The target was a glycoside hydrolase from Bacteroidota, possibly a single domain of it: MSQKATGNSNNVTISSSPSYPSFGVEIPGDYEIHGIDVSRHQSNIDWEAVSKMNHNDVSVSFAFIKASEGRTVIDEYFKDNWKDAKKAGIMRGAYHFFRPHLEAEEQIKLFVRQIPKLEKGDLPPVLDIELKGSCPPARLRKNLKRWLVLAEKHYGVKPIIYTNWGFYKSYLNTDEFKKYPLWIAHYKTPDLNQKISSWHFWQHTDRAKINGIRGGVDFNVFKGEESELKSLCKK

The starting minibinder was: MVKLTPEMSPDEVVAALREAVANGDFPGVDYNVELTPGERRELNRDILIDIAVYAARVARGIDPDENSENIRRLLRLM

Predicted starting complex, target first:
């Protein structure tokens, strides 16, 4: 009797890829387009499982993926996440975690090394601005504006500004940033429009359950329709 | 060594930060990329300063839910 399969072949179909009955969070109504943002903290991601998740007609349409931080830190999962999100049909963008004291030129150089060129349909680069430290606000704004200008020159699209509501209100609600698409994190409001109406993306939770990802995940809505989202993307 | 966790209240965070400053013992962020001790101290210093600002706001009753959430978000970076 030689029908015995090795235990390894039975173990290859690993059932450890997470699957959840729902997103596990309240999702703001009236928005058609939803997406995640991820970094090395999510470890290995089953992007096919992410792309197939659908609950009450909500699915994952886009992903923002951490590429770099400061002048020296790369996200070790970026290359796989970047490739695999696209392979799964998920619209992809990359983000850089801004360090307030470090020169913008060095920070954009690191980010460009991770993504030398955007492909058609890629979302704009994102500047993640949520750390100020001892940097004076005027110096912070000058330095991050420099990053935004350099990124736009290199990629040919306006970068997205990501920040939380309190940080935006305190430091970034000035005319010089109004031309950039805005991505606001605010978890304690049922309706971001009560705080600000000029946002494009709203991160409304960091505790979503997403198939293919262990632990809580940042979940987002886009304010507009698909044509408006595509208008932000690389041509 | 002082540890900060997302479950700590703002008062507990302030107490822990005072102890860390007094002892020169700062919690660090663990990345896969090796940082020099100087780079690690700089990153941790900026994070701790912002946490202290948010904790002071909570203690004064200024937007306590928002500022408590900001502390929790920064603690995940550490």
């Amino acid at each position: 009797m030689s029908q015995k399969a090795t235990g390894n072949s039975n173990n290859v179909t690993i059932s450890s890829s997470p699957s959840y009955p729902s997103f596990g969070v309240e999702i703001p109504g009236d928005y058609e387009i939803h997406g995640i943002d991820v970094s090395r903290h999510q470890s290995n991601i089953d992007w096919e499982a992410v792309s197939k998740m659908n609950h009450n007609d909500v699915s994952v349409s886009f992903a923002f993926i951490k590429a770099s931080e400061g002048r020296t830190v790369i996200d070790e999962y970026f290359k796989d996440n970047w490739k695999d999100a696209k392979k799964a049909g998920i619209m992809r963008g990359a983000y850089h975690f801004f360090r307030p004291h470090l020169e913008a030129e060095e920070q954009i150089k690191l980010f460009v090394r991770q993504i030398p060129k955007l492909e058609k349909g890629d979302l704009p680069p994102v500047l993640d601005i949520e750390l100020k430290g001892s940097c004076p606000p005027a110096r912070l704004r000058k330095n991050l504006k420099r990053w935004l200008v350099l990124a736009e020159k290199h990629y040919g699209v306006k970068p997205i500004i990501y920040t939380n509501w309190g940080f935006y209100k305190s430091y970034l609600n000035t005319d010089e940033f109004k031309k950039y698409p805005l991505w606001i994190a605010h978890y304690k409001t049922p309706d971001l429009n009560q705080k600000i109406s000029s946002w494009h993306f709203w991160q409304h939770t960091d505790r979503a359950k997403i198939n293919g990802i262990r632990g809580g995940v940042d979940f987002n809505v886009f304010k507009g329709e698909e044509s408006e989202l595509k208008s932000l993307c690389k041509k | 060594m002082v540890k900060l966790t997302p479950e700590m209240s703002p008062d507990e965070v302030v107490a822990a930060l005072r102890e860390a400053v007094a002892n020169g013992d700062f919690p660090g962020v663990d990345y896969n990329v090796e940082l020099t001790p100087g780079e690690r101290r700089e990153l941790n210093r900026d994070i701790l300063i912002d946490i202290a600002v948010y904790a002071a706001r909570v203690a004064r009753g200024i937007d306590p839910d928002e500022n408590s959430e900001n502390i929790r978000r920064l603690l995940r970076l550490m």

Every structure and binding effect described here was computed, not measured.

The first mutant carried E42Y in binder helix 2, where Glu42 had only grazed the target's Arg99, His101 and Leu102. This swap had a neutral influence on predicted binding, so the starting design remained the template. The tyrosine rested against His101, apparently adding little.

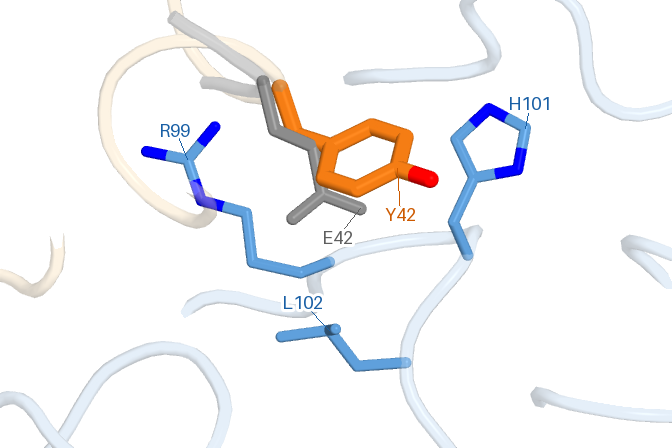
E42Y beside target Arg99, His101 and Leu102, with the old side chain gray, the new one orange and target residues blue. Each close-up shows one of several predicted models, with close polar atoms joined by dashes; the text goes by what most predictions agree on, which may be fewer bonds.

Next came K3E in the binder's opening loop and L17A in helix 1, where neither old residue had a steady target contact. Predicted affinity after these swaps improved, and the mutant became the template. Neither replacement engaged the target either. Elsewhere, binder Leu35 met target Val73, while binder Arg73 lost hydrogen bonds to target Tyr187 and Gln203. The contacts did not clearly explain the gain.

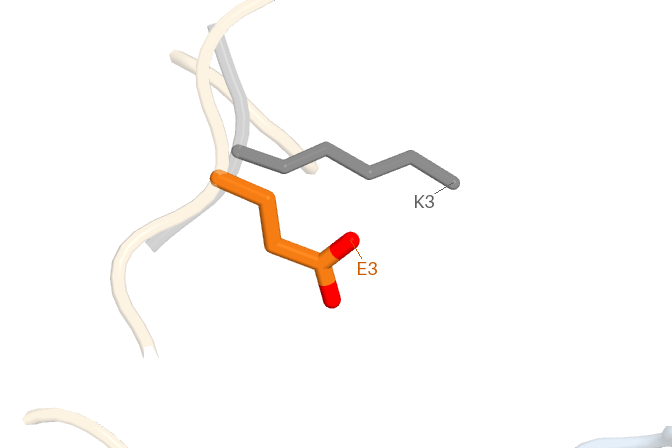
K3E, with the old binder overlaid on the new pose and no target residue close enough to draw.

D30K, E42A, A52G and D65E followed. Binder Glu42 had by then been hydrogen-bonding to target His101, and Asp65 in helix 3 had brushed target Lys188. The binder's loop residue Asp30 and helix 2 residue Ala52 had no lasting partners. This mutant was predicted to gain affinity, and all four swaps were kept. Ala42 only skimmed target Arg99, Glu65 still brushed Lys188, and the pose shifted. The His101 bond seemed dispensable, but no single swap could be credited.

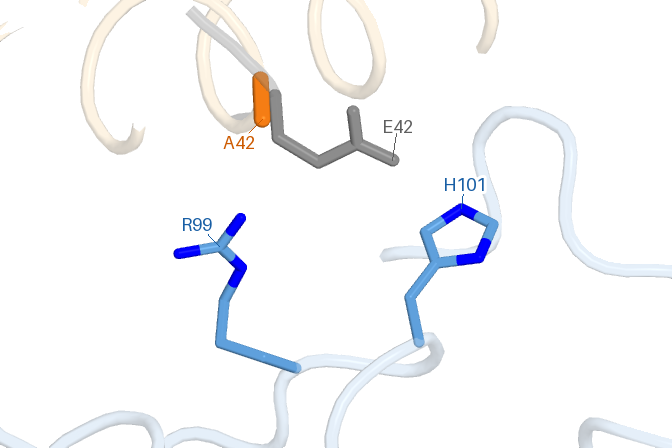
E42A beside target Arg99 and His101.

Another mutant combined E39L and D50E in helix 2 with R73A and L77I in helix 3. Binder Glu39 had grazed target Thr72 and Arg99, and Asp50 had hydrogen-bonded to the target backbone at Lys132 and Gly133. Binder Arg73 and Leu77 had lain against target Tyr187 and Phe97, respectively. With these swaps, the modelled complex was far weaker, and the template stayed. The binder could not be placed reliably. A longer glutamate may have overshot the backbone groups that aspartate reached, though lost packing against the aromatic rings was also plausible.

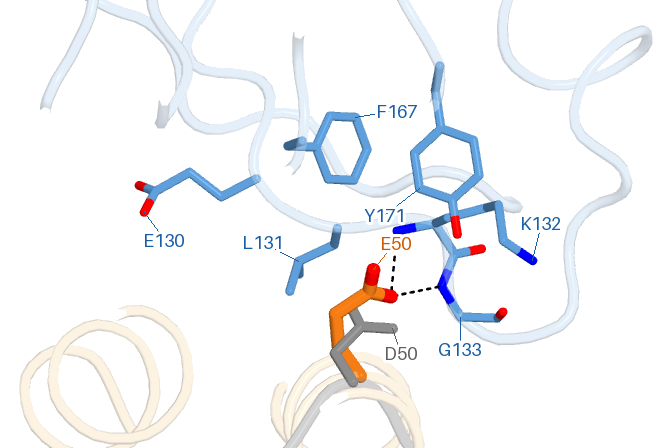
D50E among target Glu130, Leu131, Lys132, Gly133, Phe167 and Tyr171.

E66I and R72D both altered helix 3. Binder Glu66 had lightly touched target His186, while Arg72 had formed a salt bridge with target Asp206, close to Arg207. Predicted binding trailed that of the template, and the pair was dropped. Ile66 settled against target Trp165 and binder Glu69 gained hydrogen bonds to the target backbone, but Asp72 found no partner. Losing the salt bridge may have outweighed those additions.

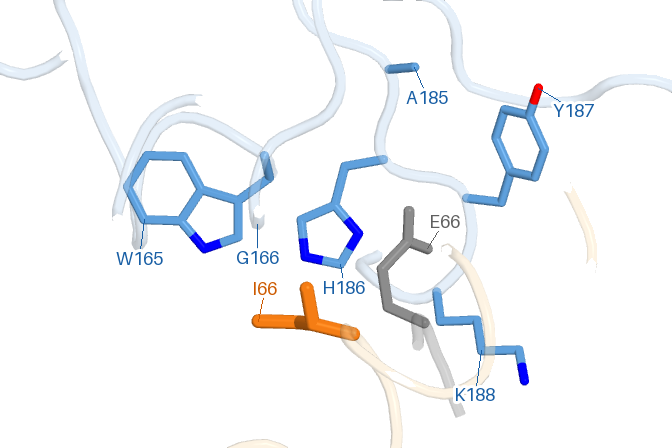
E66I near target Trp165, His186, Tyr187 and Lys188.

Y31F, A42D, E69L and R76V came together. Binder Tyr31, in a loop, had no steady contact, and Ala42 had skimmed target Arg99. In helix 3, Glu69 had formed salt bridges with target Lys188 and Arg207, and Arg76 with target Asp206. The set was predicted to disfavor binding and was not kept. Leu69 retained packing against target Tyr187 and Lys188, Val76 met target His41, and Phe31 grazed target Arg40. Nonpolar contacts probably made poor substitutes for ion pairs on this charged patch.

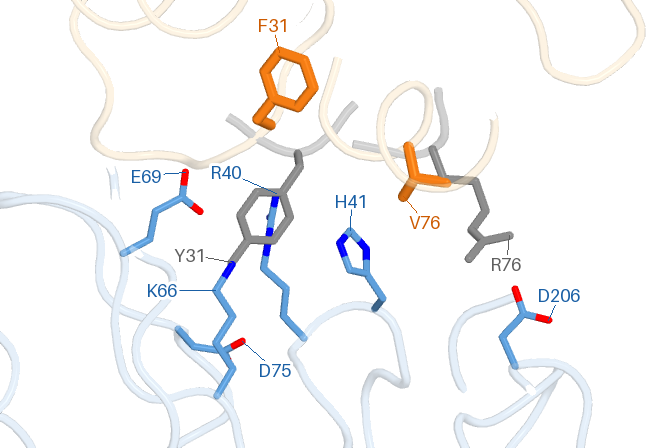
Y31F and R76V with target residues including Arg40, His41 and Asp206.

L75A shortened a helix 3 leucine that had no persistent contact with the target. Computed affinity after the swap improved, making this the new template. Ala75 made no contact either, and binder Asp63 lost its salt bridge to target Lys169. The benefit belonged to this swap but was presumably indirect, perhaps through how the helix sat within the binder.

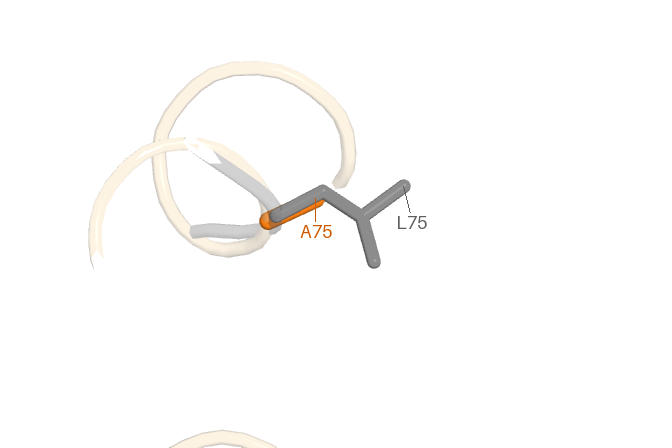
L75A, with no target residue near enough to show.

D46N, I49L and E66D were all chemically conservative. In helix 2, Asp46 had hydrogen-bonded to target His101, and Ile49 had covered target Gly133 and Ser134. In this template, binder Glu66 hydrogen-bonded to target His186 and the backbone of Tyr187 and Lys188. The mutant was expected to lose a great deal of affinity and was discarded. No dependable pose emerged. Charge at 46, branching at 49 or reach at 66 could each have mattered.

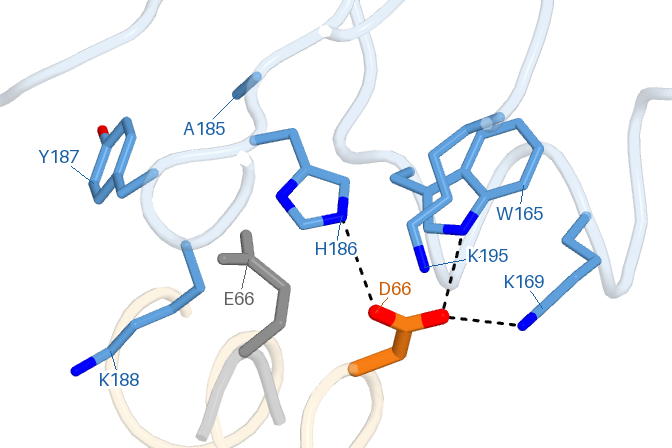
E66D near target Trp165, Lys169, His186, Tyr187 and Lys188.

N32D and I62E added acids to the binder's loops. Asn32 had paired its backbone with that of target Thr72 and Ile74, whereas Ile62 had no regular partner. When both were introduced, the predicted complex was about as tight as before, and the template stood. Asp32 kept the pairing, which needed no particular side chain. Glu62 formed a salt bridge with target Lys169, possibly offset by binder Tyr31 losing its packing against target Ile74 and its hydrogen bond to Arg113.

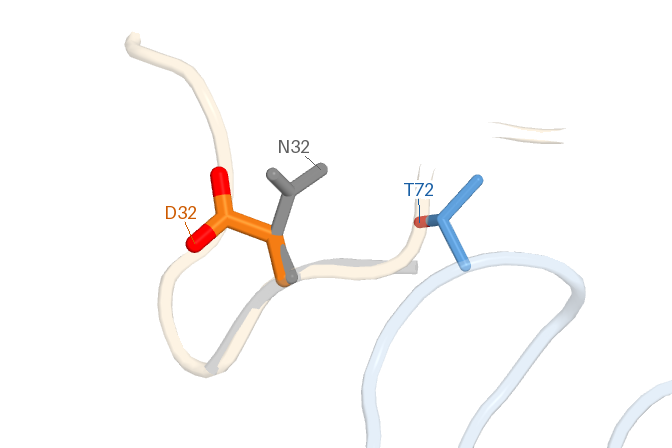
N32D beside target Thr72.

F26L, L43I and I49L reshaped nonpolar side chains. Binder loop residue Phe26 had leaned on target Arg113, while in helix 2 Leu43 had met target Arg99 and Ile49 had covered target Gly133 and Ser134. Modelled binding fell far behind the template's, so none was retained. There was no trustworthy pose to inspect. I49L had now appeared in two large losses, suggesting that shape mattered there, although it was never tested alone.

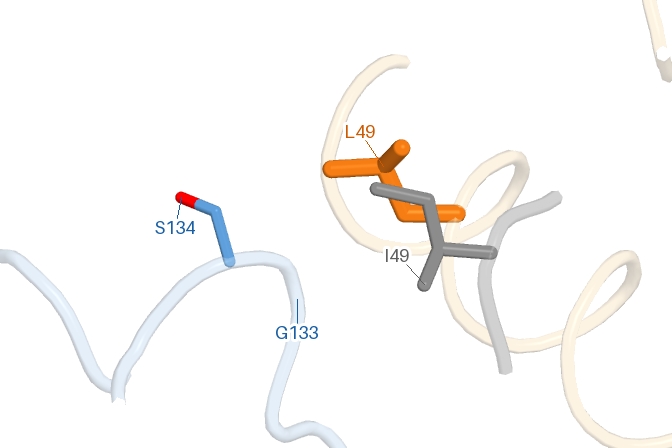
I49L beside target Gly133 and Ser134.

Then came P10S, Y31H, E65S and E66Y. Pro10 in helix 1 had touched target Val149, and binder Tyr31 had engaged target Ile74 and Arg113. Binder Glu65 had rested on target Lys188, with Glu66 bonded along the target's His186 to Lys188 stretch. Together the swaps had a roughly neutral influence on computed binding, leaving the template unchanged. Ser10 hydrogen-bonded to target Arg146, His31 preserved the tyrosine's contacts, and Ser65 mostly let go. Tyr66 lay against target Trp165, Gly166 and His186 and hydrogen-bonded to Asn164 and nearby backbone, perhaps compensating for the lost bonds.

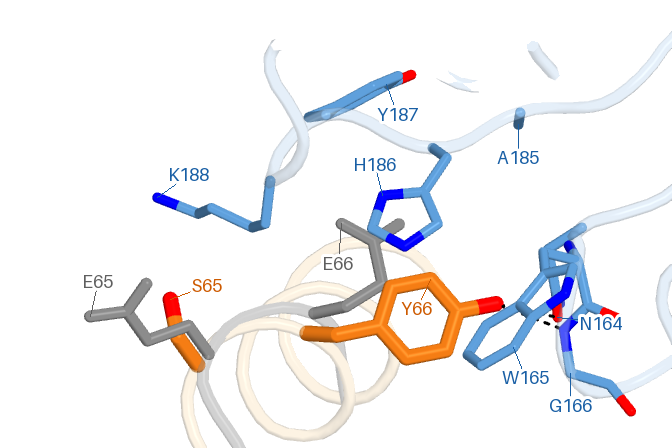
E66Y and E65S near target Asn164, Trp165, Gly166, His186 and Lys188.

D46Y and E65W exchanged acids for aromatics. Binder Asp46 had contacted target His101 and Gly133, and Glu65 had rested on target Lys188. Predicted affinity afterward was sharply reduced, and the template was kept. The binder's placement became uncertain, so the cause could only be inferred: a bulky ring may not have fitted where the short aspartate had made its hydrogen bond.

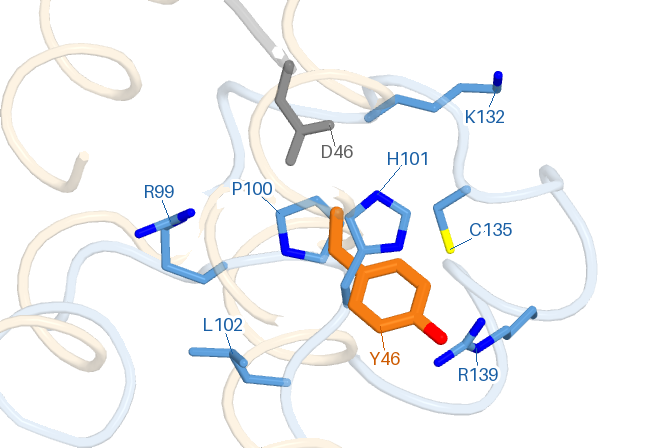
D46Y overlaid on the earlier pose, near target Arg99, His101 and Lys132.

Y31D, A42D and R72Q made the binder more negative. Its Tyr31 had engaged target Ile74 and Arg113, Ala42 had skimmed target Arg99, and Arg72 had paired with target Asp206. This mutant was predicted to lose much of its affinity and was set aside. Asp31 and Gln72 held no steady contacts, Asp42 remained peripheral, and binder Tyr54 and Glu66 lost hydrogen bonds to target Asn164 and His186, respectively. New salt bridges to target Lys169 apparently could not cover those losses.

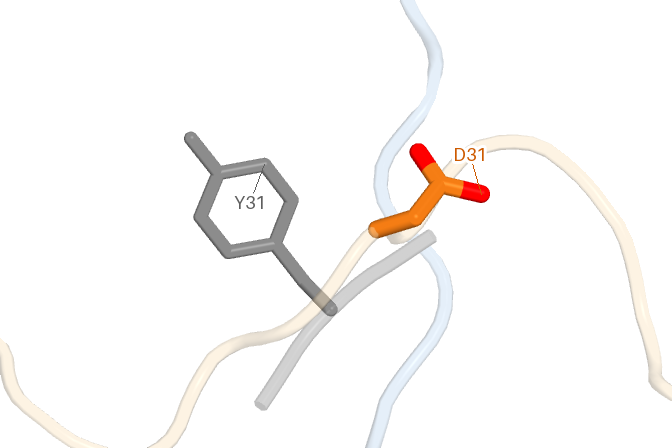
Y31D, with the old binder overlaid on the new pose and no target residue within drawing range.

F26V, E39D, I47P and R73K were spread along the binder. Phe26 had leaned on target Arg113, Glu39 had hydrogen-bonded to target Thr72, Ile47 had met target Leu131, and Arg73 had lain against target Tyr187. With these introduced, the computed complex was much weaker, and the template stayed. No convincing pose was found. Proline within helix 2 was a natural suspect, since it lacks the backbone hydrogen that helices rely on, but its effect was not isolated.

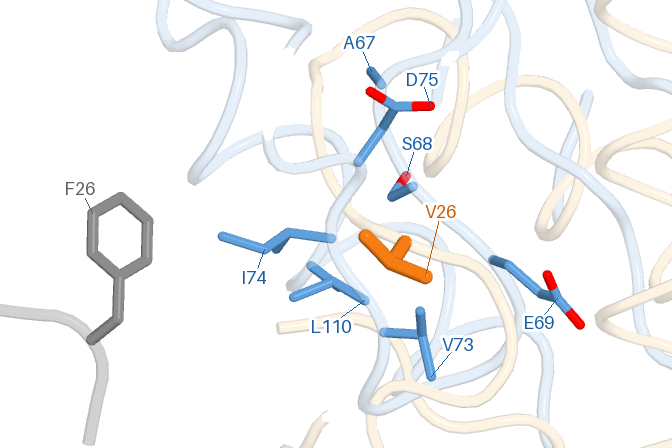
F26V overlaid on the earlier pose, near target Val73, Ile74 and Leu110.

N32D and I62E returned alongside V33E. Binder Asn32 had paired with the backbone of target Thr72 and Ile74, and Ile62 had been unengaged. Loop residue Val33 had nestled against target Ile74 and Glu76, with its backbone bonded to Arg40. Predicted binding far surpassed that of the template, and all three swaps were kept. Asp32 now formed a salt bridge with target Arg40, binder Glu3 formed one with target Arg71, and binder Leu4 engaged target Glu106. Glu62 only brushed target Lys169.

Because the other two swaps had been neutral on the same template, V33E made the difference in their company. Yet Glu33 merely sat near the like-charged target Glu76. The likely explanation was a shift of the loop, since binder Lys30 now supplied the backbone pairing to Thr72 and Ile74.

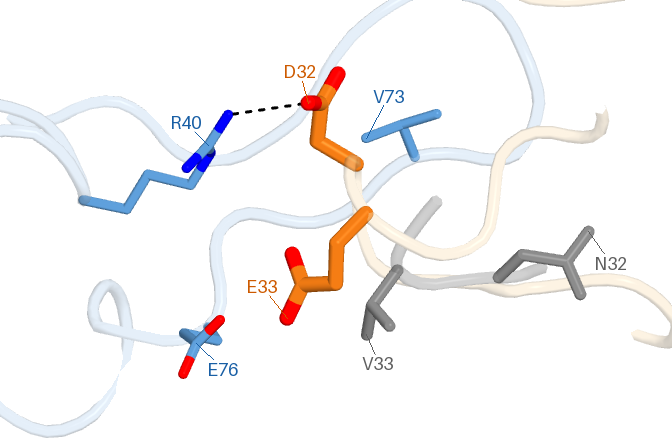
N32D and V33E near target Arg40, Val73 and Glu76, with the old binder overlaid on the new pose.

That mutant was the best overall, with a confidently modelled interface and predicted binding far better than the start. It carried K3E, L17A, D30K, N32D, V33E, E42A, A52G, I62E, D65E and L75A: MVELTPEMSPDEVVAAAREAVANGDFPGVKYDEELTPGERRALNRDILIDIGVYAARVARGEDPEENSENIRRLARLM

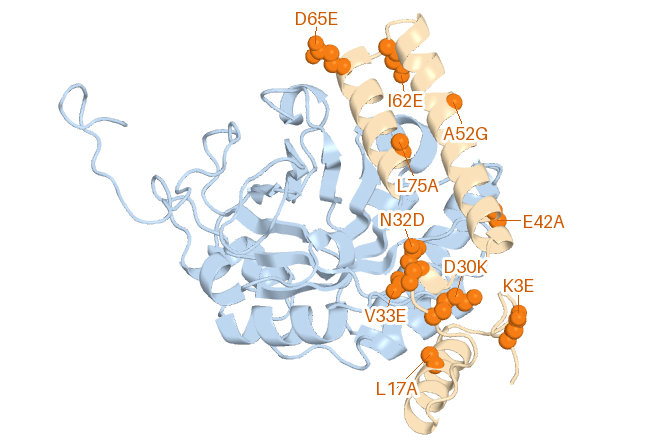
The final complex, with the target pale blue, the binder pale orange and side chains that differ from the start as orange spheres.

For this target, the predictions favored a closely fitted helix 2: short acids at binder positions 46 and 50 for target His101 and the Lys132 to Gly133 backbone, surrounded by the binder's nonpolar Leu43, Ile47 and Ile49. In helix 3, they favored a long hydrogen-bonding side chain at 66, glutamate at 69 for target Lys188 and Arg207, and arginines at 72 and 76 for target Asp206, with binder Arg73 and Leu77 covering target Tyr187 and Phe97. The preferred loop had an aromatic ring at 31 against target Ile74 and acids at 32 and 33, with Asp32 facing target Arg40. In the final model, binder Leu4, Val13, Val14, Val21 and Phe26 added nonpolar packing along the target's helices.

Small residues suited binder positions 17, 42, 52 and 75. The predictions argued against proline inside helix 2, removing the helix 3 salt bridges, and even conservative changes to the closely fitted residues, although those warnings all came from mutants with several swaps at once.